Substitutions in an antibody Fv against a mouse Ig-like V-type domain

The target was the Ig-like V-type domain of mouse Selection and upkeep of intraepithelial T-cells protein 11.

Target sequence: LDIQINTQIPDTEEGVLVECTAESLFPPAEMTWRDSKGNIIPPSSTFDSQDRAGLLCLKSTILLKNRTEGPITCSIYNKTTNQEKRRSII

Starting Fv, numbered sequentially along each chain: VH: EVQLQQSGAELVRAGSSVKMSCKASGYTFIVYPMNWVKQRPGQGLEWIGYINPYYDETKYNEKFKGKTTLTVDKSSSTAYMQLRSLTSEDSAVYFCARGSLTLVSSYFAYWGQGTTLTVSS VL: DIQMTQTTSSLSASLGDRVTISCRASQDIENRLNWYQQKPDGTVSLLIYYANVLESGVPSRFSGSGSGTDYSLTISNLEQEDIATYFCQQTLSLPYTFGGGTKLEIK

Predicted structure:
């Protein structure tokens, strides 16, 4: 239900890693990052798993090499129901 | 509305190189990885590799390392695949296919029409 | 590399039939299994991803099932336009690999 966003500055790379995590999602669900202008920021890595009840855990990490010009938003979208949930971070 | 338009059929001599293209439209090109797939006549499909234009990252099937080079031209929204040191084993139809944003559990929702390559001796 | 096996290379069926195409992975692929349709003209399209999720615009007579190493594509009420070769694909790990395909023909 809750979207969690964590940031990390990697020692070996320039930039900031930002990870979005969501659990207990009804499949199918997709996780997408967008900048303040609405442009998709593609992930540098992703993770998914499914528990015994069929619920998804999704993670999507982006690498931001340049400072952003506003908030970035992680969205969870279900293609079957057209429902979307969002959380933003500055 | 998403379209992947591939370059035309090629007939080339063994030992030479060829570069084929895949022009994308209807979406923001750099957002999605572009995959390449080989299909020999009467055969199944082999994944060659992908290029992720946003991170300038390529991943190759080990079988195609040294044979192939994947590149993009971001300004023209075009992906390219170069095959070198051609042999008859390279005669095939080659597809480009747009990957998903999930790098694990990817799926190819949009495919080009294919480029037929015939290598003559 | 994960090997994907479609033991049935060709299959004949009648219009209106229910057809099941099997795909087996050499190891547990955790539902990272896609199905593609290649029409006789060579056109390839996605039918199903994540083992059982139907791609937008694909007729509901197509369905996917299975888990672990064993997966199936089912076509109910077979139609003339379903003449095609069907490929499974695993995307659990690189390199992504495809099954050998199952060619479906109408009697």
């Amino acid at each position: 239900l809750d979207i969690q966003i964590n940031t990390q500055i990697p020692d070996t790379e320039e930039g900031v890693l930002v990870e979005c995590t969501a659990e207990s999602l009804f499949p199918p669900a997709e996780m997408t990052w967008r900048d303040s202008k609405g442009n998709i920021i593609p992930p540098s890595s992703t993770f998914d798993s499914q528990d015994r009840a069929g619920l998804l855990c999704l993670k999507s990490t982006i690498l931001l090499k340049n400072r952003t010009e506003g908030p970035i938003t992680c969205s969870i979208y279900n293609k079957t129901t057209n429902q979307e949930k969002r959380r933003s971070i500055i | 509305e998403v379209q992947l338009q591939q370059s035309g059929a090629e007939l080339v001599r063994a030992g030479s190189s060829v570069k084929m293209s895949c022009k994308a439209s209807g979406y923001t090109f750099i957002v999605y990885p572009m995959n390449w797939v080989k299909q020999r006549p009467g055969q199944g499909l082999e994944w060659i590799g992908y290029i992720n234009p946003y991170y300038d990252e390529t991943k190759y099937n080990e079988k195609f390392k040294g044979k192939t080079t994947l590149t993009v031209d971001k300004s023209s929204s075009t992906a390219y695949m170069q095959l070198r040191s051609l042999t008859s084993e390279d005669s095939a139809v080659y597809f480009c296919a747009r990957g998903s944003l999930t790098l694990v559990s990817s799926y190819f929702a949009y495919w080009g029409q294919g480029t037929t390559l015939t290598v003559s001796s | 590399d994960i090997q994907m096996t479609q033991t049935t290379s060709s299959l004949s069926a009648s219009l209106g039939d229910r057809v099941t195409i099997s795909c087996r992975a050499s190891q547990d692929i955790e539902n990272r299994l896609n199905w593609y349709q290649q029409k006789p003209d060579g056109t390839v399209s996605l039918l199903i991803y994540y083992a059982n999720v139907l791609e937008s615009g694909v007729p509901s007579r197509f369905s996917g099932s299975g888990s672990g190493t064993d997966y199936s594509l089912t076509i109910s009420n077979l139609e003339q336009e379903d003449i095609a070769t069907y490929f499974c694909q695993q995307t659990l790990s690189l390199p992504y690999t495809f099954g050998g395909g199952t060619k479906l023909e109408i009697k």

All structures and binding effects described here were computed, and none is an experimental observation.

Trial 1. VH Y55R, VL Y49E and VL Y50V together were predicted to diminish binding sharply. In CDR-H2, VH Y55 had hydrogen-bonded to the backbone of target P42, S44 and L63, while in CDR-L2, VL Y50 had hydrogen-bonded to target Q50. Framework VL Y49 had only grazed target K79. With three tyrosines removed, no reliable pose emerged, and their separate contributions were unresolved.

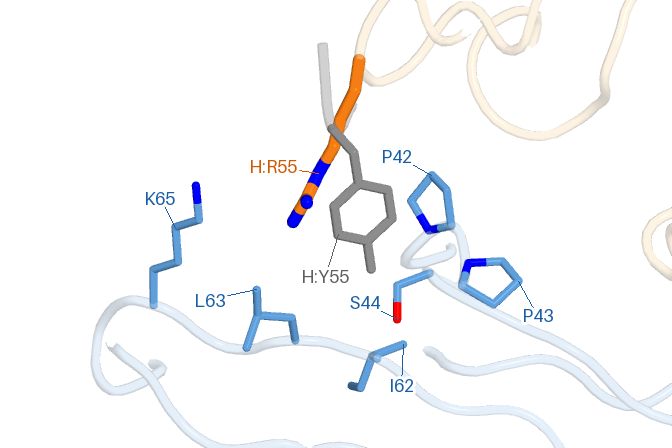
VH Y55R beside target P42, P43, S44 and L63, with the old side chain gray, the new one orange and target residues blue. These views use one predicted model apiece and draw its polar contacts as dashes; some don't hold up in repeat predictions, and the text doesn't count them.

Trial 2. VH L103E, VL R32H and VL Y50F came out behind in the prediction. The pose shifted, and all three positions lost steady contact, including the salt bridge from VL R32 in CDR-L1 to target D48. The CDR-H3 backbone bonds from VH L103 and V104 to target T46 also disappeared. The starting Fv remained the parent sequence.

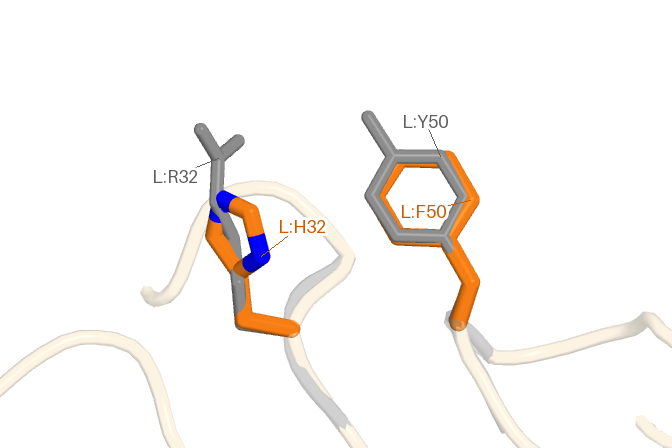
VL Y50F and R32H, with the old binder laid onto the new pose and no target residue near enough to draw.

Trial 3. VH Y54W was predicted to boost binding. The CDR-H2 tyrosine had rested against target I41 and P42. Tryptophan kept only P42, which VH V31 now also touched. The broader ring may have suited the nonpolar proline surface, and it entered the parent sequence.

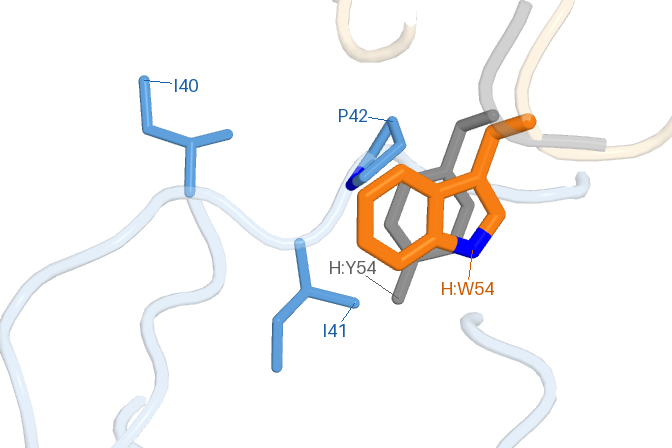
VH Y54W beside target I40, I41 and P42.

Trial 4. With VH L103I, the design came out ahead in the prediction and became the parent sequence. Leucine had made a backbone hydrogen bond to target T46. In a shifted pose, isoleucine bonded through its backbone to target E30 and nestled against M31, T46, D48 and L58. VH T102 and V104 also gained contacts with target E30, and VL Y50 reached target P28, although the VH S105 bond to target D48 was lost. Branching near the backbone may have helped seat CDR-H3 against these strands.

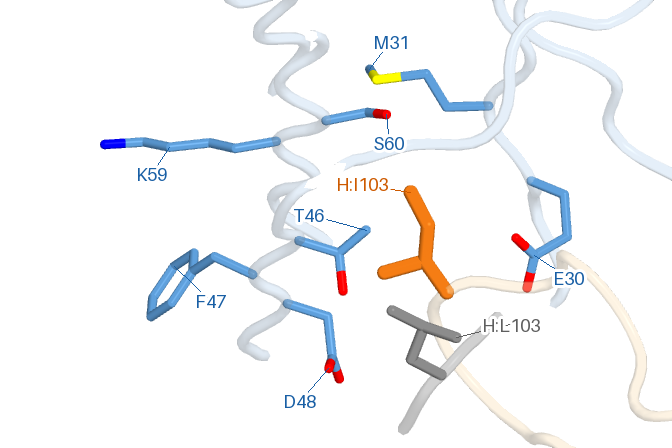
VH L103I near target E30, M31, T46 and D48, with the old binder laid onto the new pose.

Trial 5. VH Y55E was predicted to diminish binding greatly. Tyrosine had covered target P42, P43 and S44 while hydrogen-bonding to the backbone of P42 and S44. The glutamate variant yielded no dependable pose, plausibly because a carboxylate could neither cover the prolines nor donate a hydrogen bond.

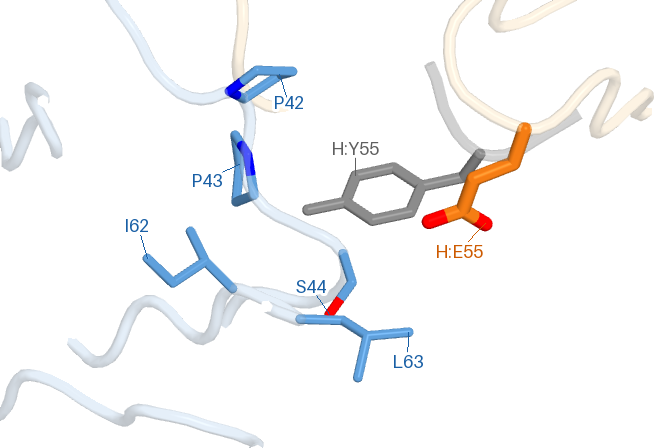
VH Y55E laid onto the earlier pose, beside target P42, P43, S44 and L63.

Trial 6. VL R32H left predicted binding essentially unchanged and was not retained. Histidine replaced the salt bridge to target D48 with a hydrogen bond and close packing. VL N31 gained a bond to target Q50, while VH V104 lost its bond to target E30. A polar partner for D48 apparently sufficed without a full positive charge.

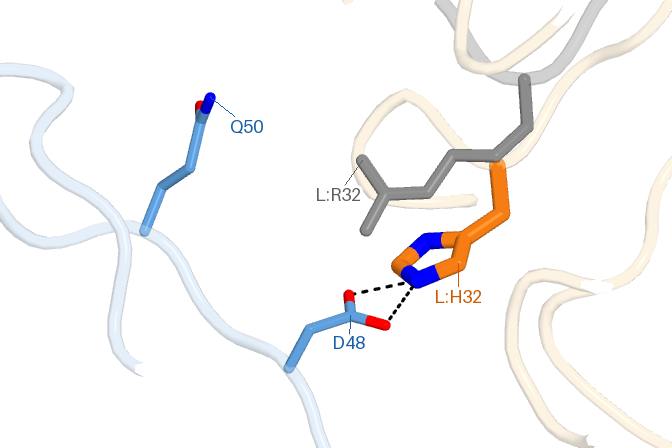
VL R32H beside target D48 and Q50.

Trial 7. The combination of VH I30T, T102Y and I103L came out behind the parent sequence in the prediction. VH T30 in CDR-H1 just reached target P42, and VH Y102 added target T32 to its E30 contact. However, VH positions 103 and 104 both lost their backbone bonds to target E30. This agreed with the preference for isoleucine in trial 4, although the other substitutions could have contributed.

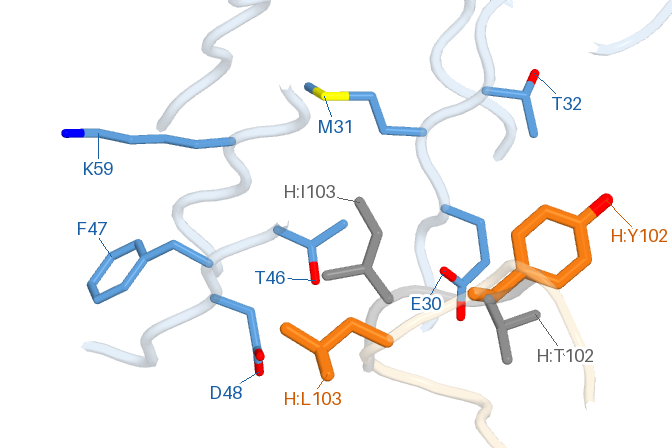
VH I103L and T102Y near target E30, M31, T32, T46 and D48.

Trial 8. For VH L101D, VH S105F and VL R32Q together, the prediction was greatly diminished binding. VH L101 had leaned on target I40, VH S105 had skimmed target E30, and VL R32 had paired with target D48. The variant could not be placed with confidence. Charge beside a nonpolar residue, added bulk and the lost salt bridge were all possible causes.

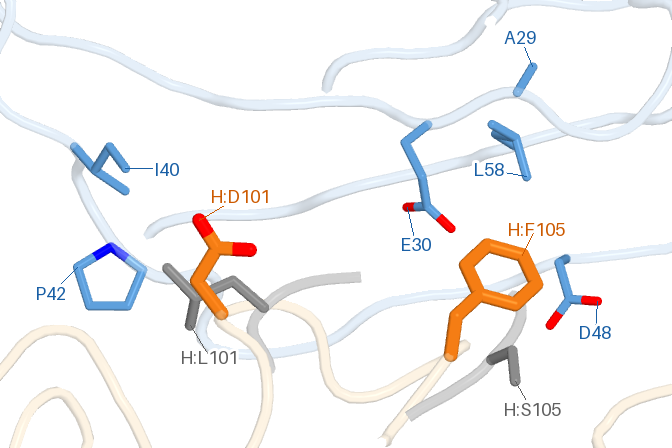
VH L101D and S105F laid onto the earlier pose, near target E30, I40, P42 and D48.

Trial 9. VH Y55R, this time alone, came out far behind in the prediction. No credible pose replaced the tyrosine's fit along target P42 to S44. Arginine can donate hydrogen bonds, so that ability alone seemed insufficient. This substitution could by itself have accounted for trial 1.

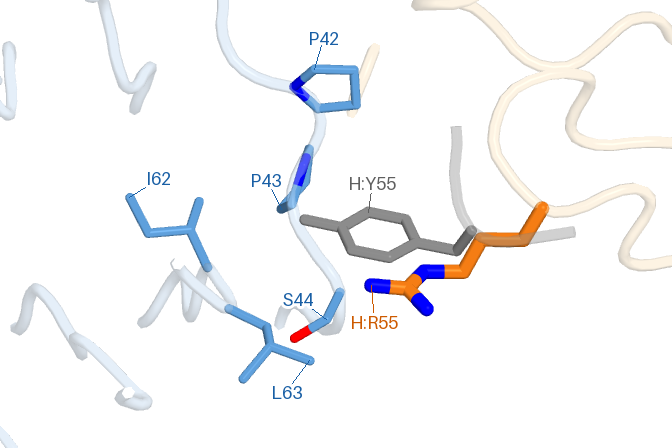
VH Y55R beside target P42, P43, S44 and L63.

Trial 10. VH Y55L was predicted to diminish binding severely, and the pose was again uncertain. Leucine offered a nonpolar surface for target P42 and P43 but no hydroxyl for the target backbone. Taken with glutamate and arginine, this suggested that the site favored a flat ring and a hydrogen-bonding tip together.

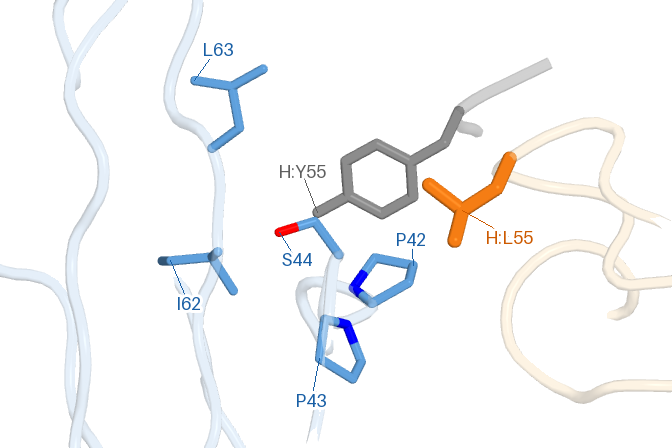
VH Y55L beside target P42, P43, S44 and L63.

Trial 11. VH I103M came out behind in the prediction. Methionine preserved the backbone bond to target E30 and contact with T46 and L58, but exchanged M31 and D48 for F47. Its flexible, unbranched side chain probably fitted the site less snugly.

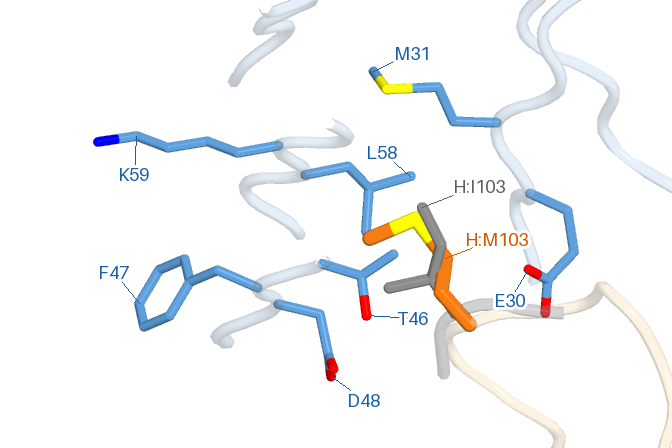
VH I103M among target E30, M31, T46, F47, D48 and L58.

Trial 12. VL V53T finished about level with the parent sequence in the prediction and was not kept. The CDR-L2 valine had lain against target K79, which the similarly sized but more polar threonine only brushed. That contact appeared to matter little.

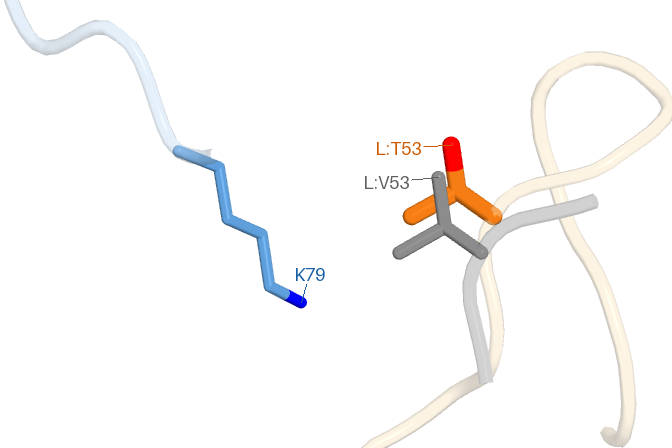
VL V53T beside target K79.

Trial 13. VH I103N was predicted to diminish binding. Asparagine hydrogen-bonded to the backbone of target M31 and still touched T46 and L58, but the backbone bonds from VH positions 103 and 104 to target E30 vanished. New contacts elsewhere, including VL Y50 with target Q50, evidently did not compensate for losing the branched, nonpolar side chain.

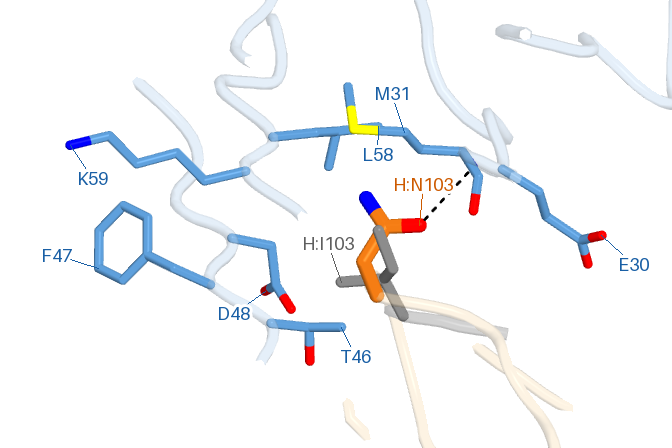
VH I103N among target E30, M31, T46 and L58.

Trial 14. Combining VH Y55T, VH I103L and VL Y50I put the design far behind in the prediction, without a trustworthy pose. The original residues had engaged target P42 to S44, the strands around E30 and T46, and P28, respectively. Earlier trials made both VH substitutions likely contributors, but none of the three was isolated here.

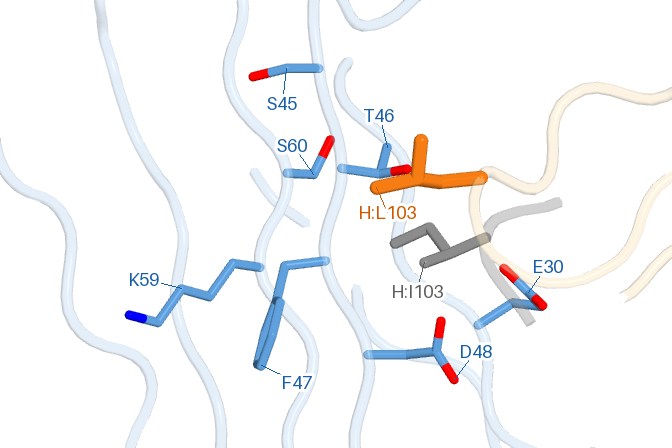
VH I103L laid onto the earlier pose, near target E30, T46, F47 and D48.

Trial 15. VH Y32Q, VH L101F and VL Y50R were predicted to diminish binding substantially. VH Y32 had lightly touched target I40, VH L101 had sat against it, and VL Y50 had rested on target P28. No convincing pose was found, so disruption near I40 could not be distinguished from loss of the ring at P28.

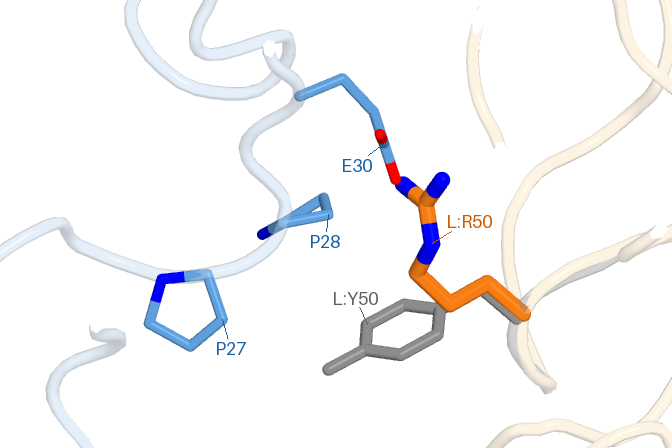
VL Y50R laid onto the earlier pose, near target P27, P28 and E30.

Trial 16. VH N52L, VH Y107R and VL V53L came out ahead in the prediction, and all entered the parent sequence. VH L52 made a new, glancing contact with target P43, VL L53 grazed target P28 and K79, and VH R107, like the tyrosine before it, made no steady contact. VH V31 and L101 gained target P42 and VH V104 gained P28, while contacts from VH L101 to target I40 and VH I103 to target M31 lapsed. Better coverage of the prolines may have helped, but the contacts did not single out any substitution.

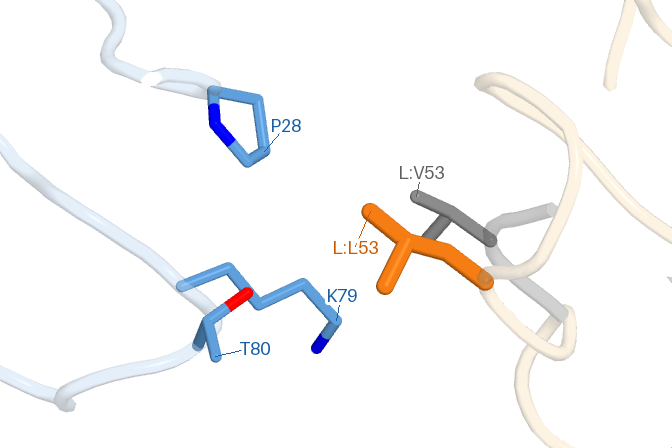
VL V53L near target P28, K79 and T80.

Trial 17. VL E30N, R32V and Y50V were predicted to diminish binding strongly, and no reliable pose remained. Replacing VL E30 removed a like charge near target D48, but the valines could reproduce neither the VL R32 salt bridge to D48 nor the VL Y50 ring against target P28. Those losses probably outweighed any relief of repulsion.

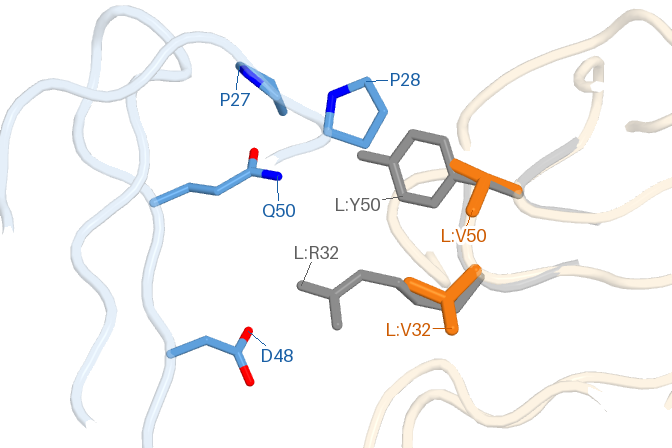
VL R32V and Y50V laid onto the earlier pose, near target P27, P28, D48 and Q50.

The best design was that of trial 16, carrying VH N52L, Y54W, L103I and Y107R with VL V53L. It came out far ahead of the starting Fv in the prediction, with a confidently modelled interface.

Final sequence: VH: EVQLQQSGAELVRAGSSVKMSCKASGYTFIVYPMNWVKQRPGQGLEWIGYILPWYDETKYNEKFKGKTTLTVDKSSSTAYMQLRSLTSEDSAVYFCARGSLTIVSSRFAYWGQGTTLTVSS VL: DIQMTQTTSSLSASLGDRVTISCRASQDIENRLNWYQQKPDGTVSLLIYYANLLESGVPSRFSGSGSGTDYSLTISNLEQEDIATYFCQQTLSLPYTFGGGTKLEIK

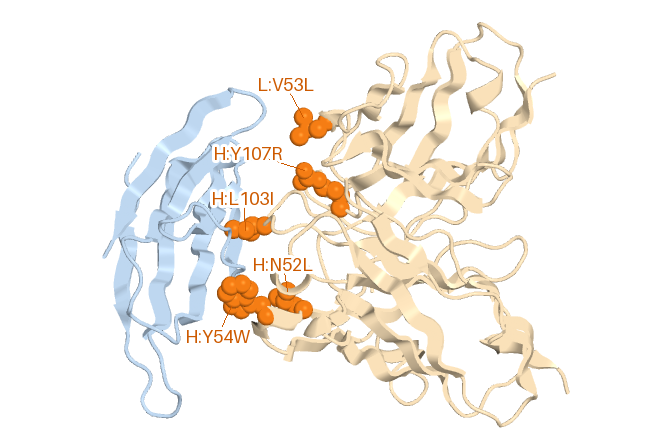
The final complex, with the target pale blue, the binder pale orange and side chains differing from the start as orange spheres.

For this target, the predictions favored ring and nonpolar contacts around P42 and P43. Tyrosine at VH 55 supplied both packing and bonds to the target backbone, and tryptophan was preferred at VH 54. Against target T46, D48 and L58, they favored isoleucine at VH 103 over leucine, methionine or asparagine, with the CDR-H3 backbone bonded to target E30. Target D48 accepted arginine or histidine at VL 32. Tyrosine at VL 50, against target P28, appeared worth keeping, although it was replaced only in combinations. Above all, the predictions argued against charged or aliphatic replacements for VH Y55.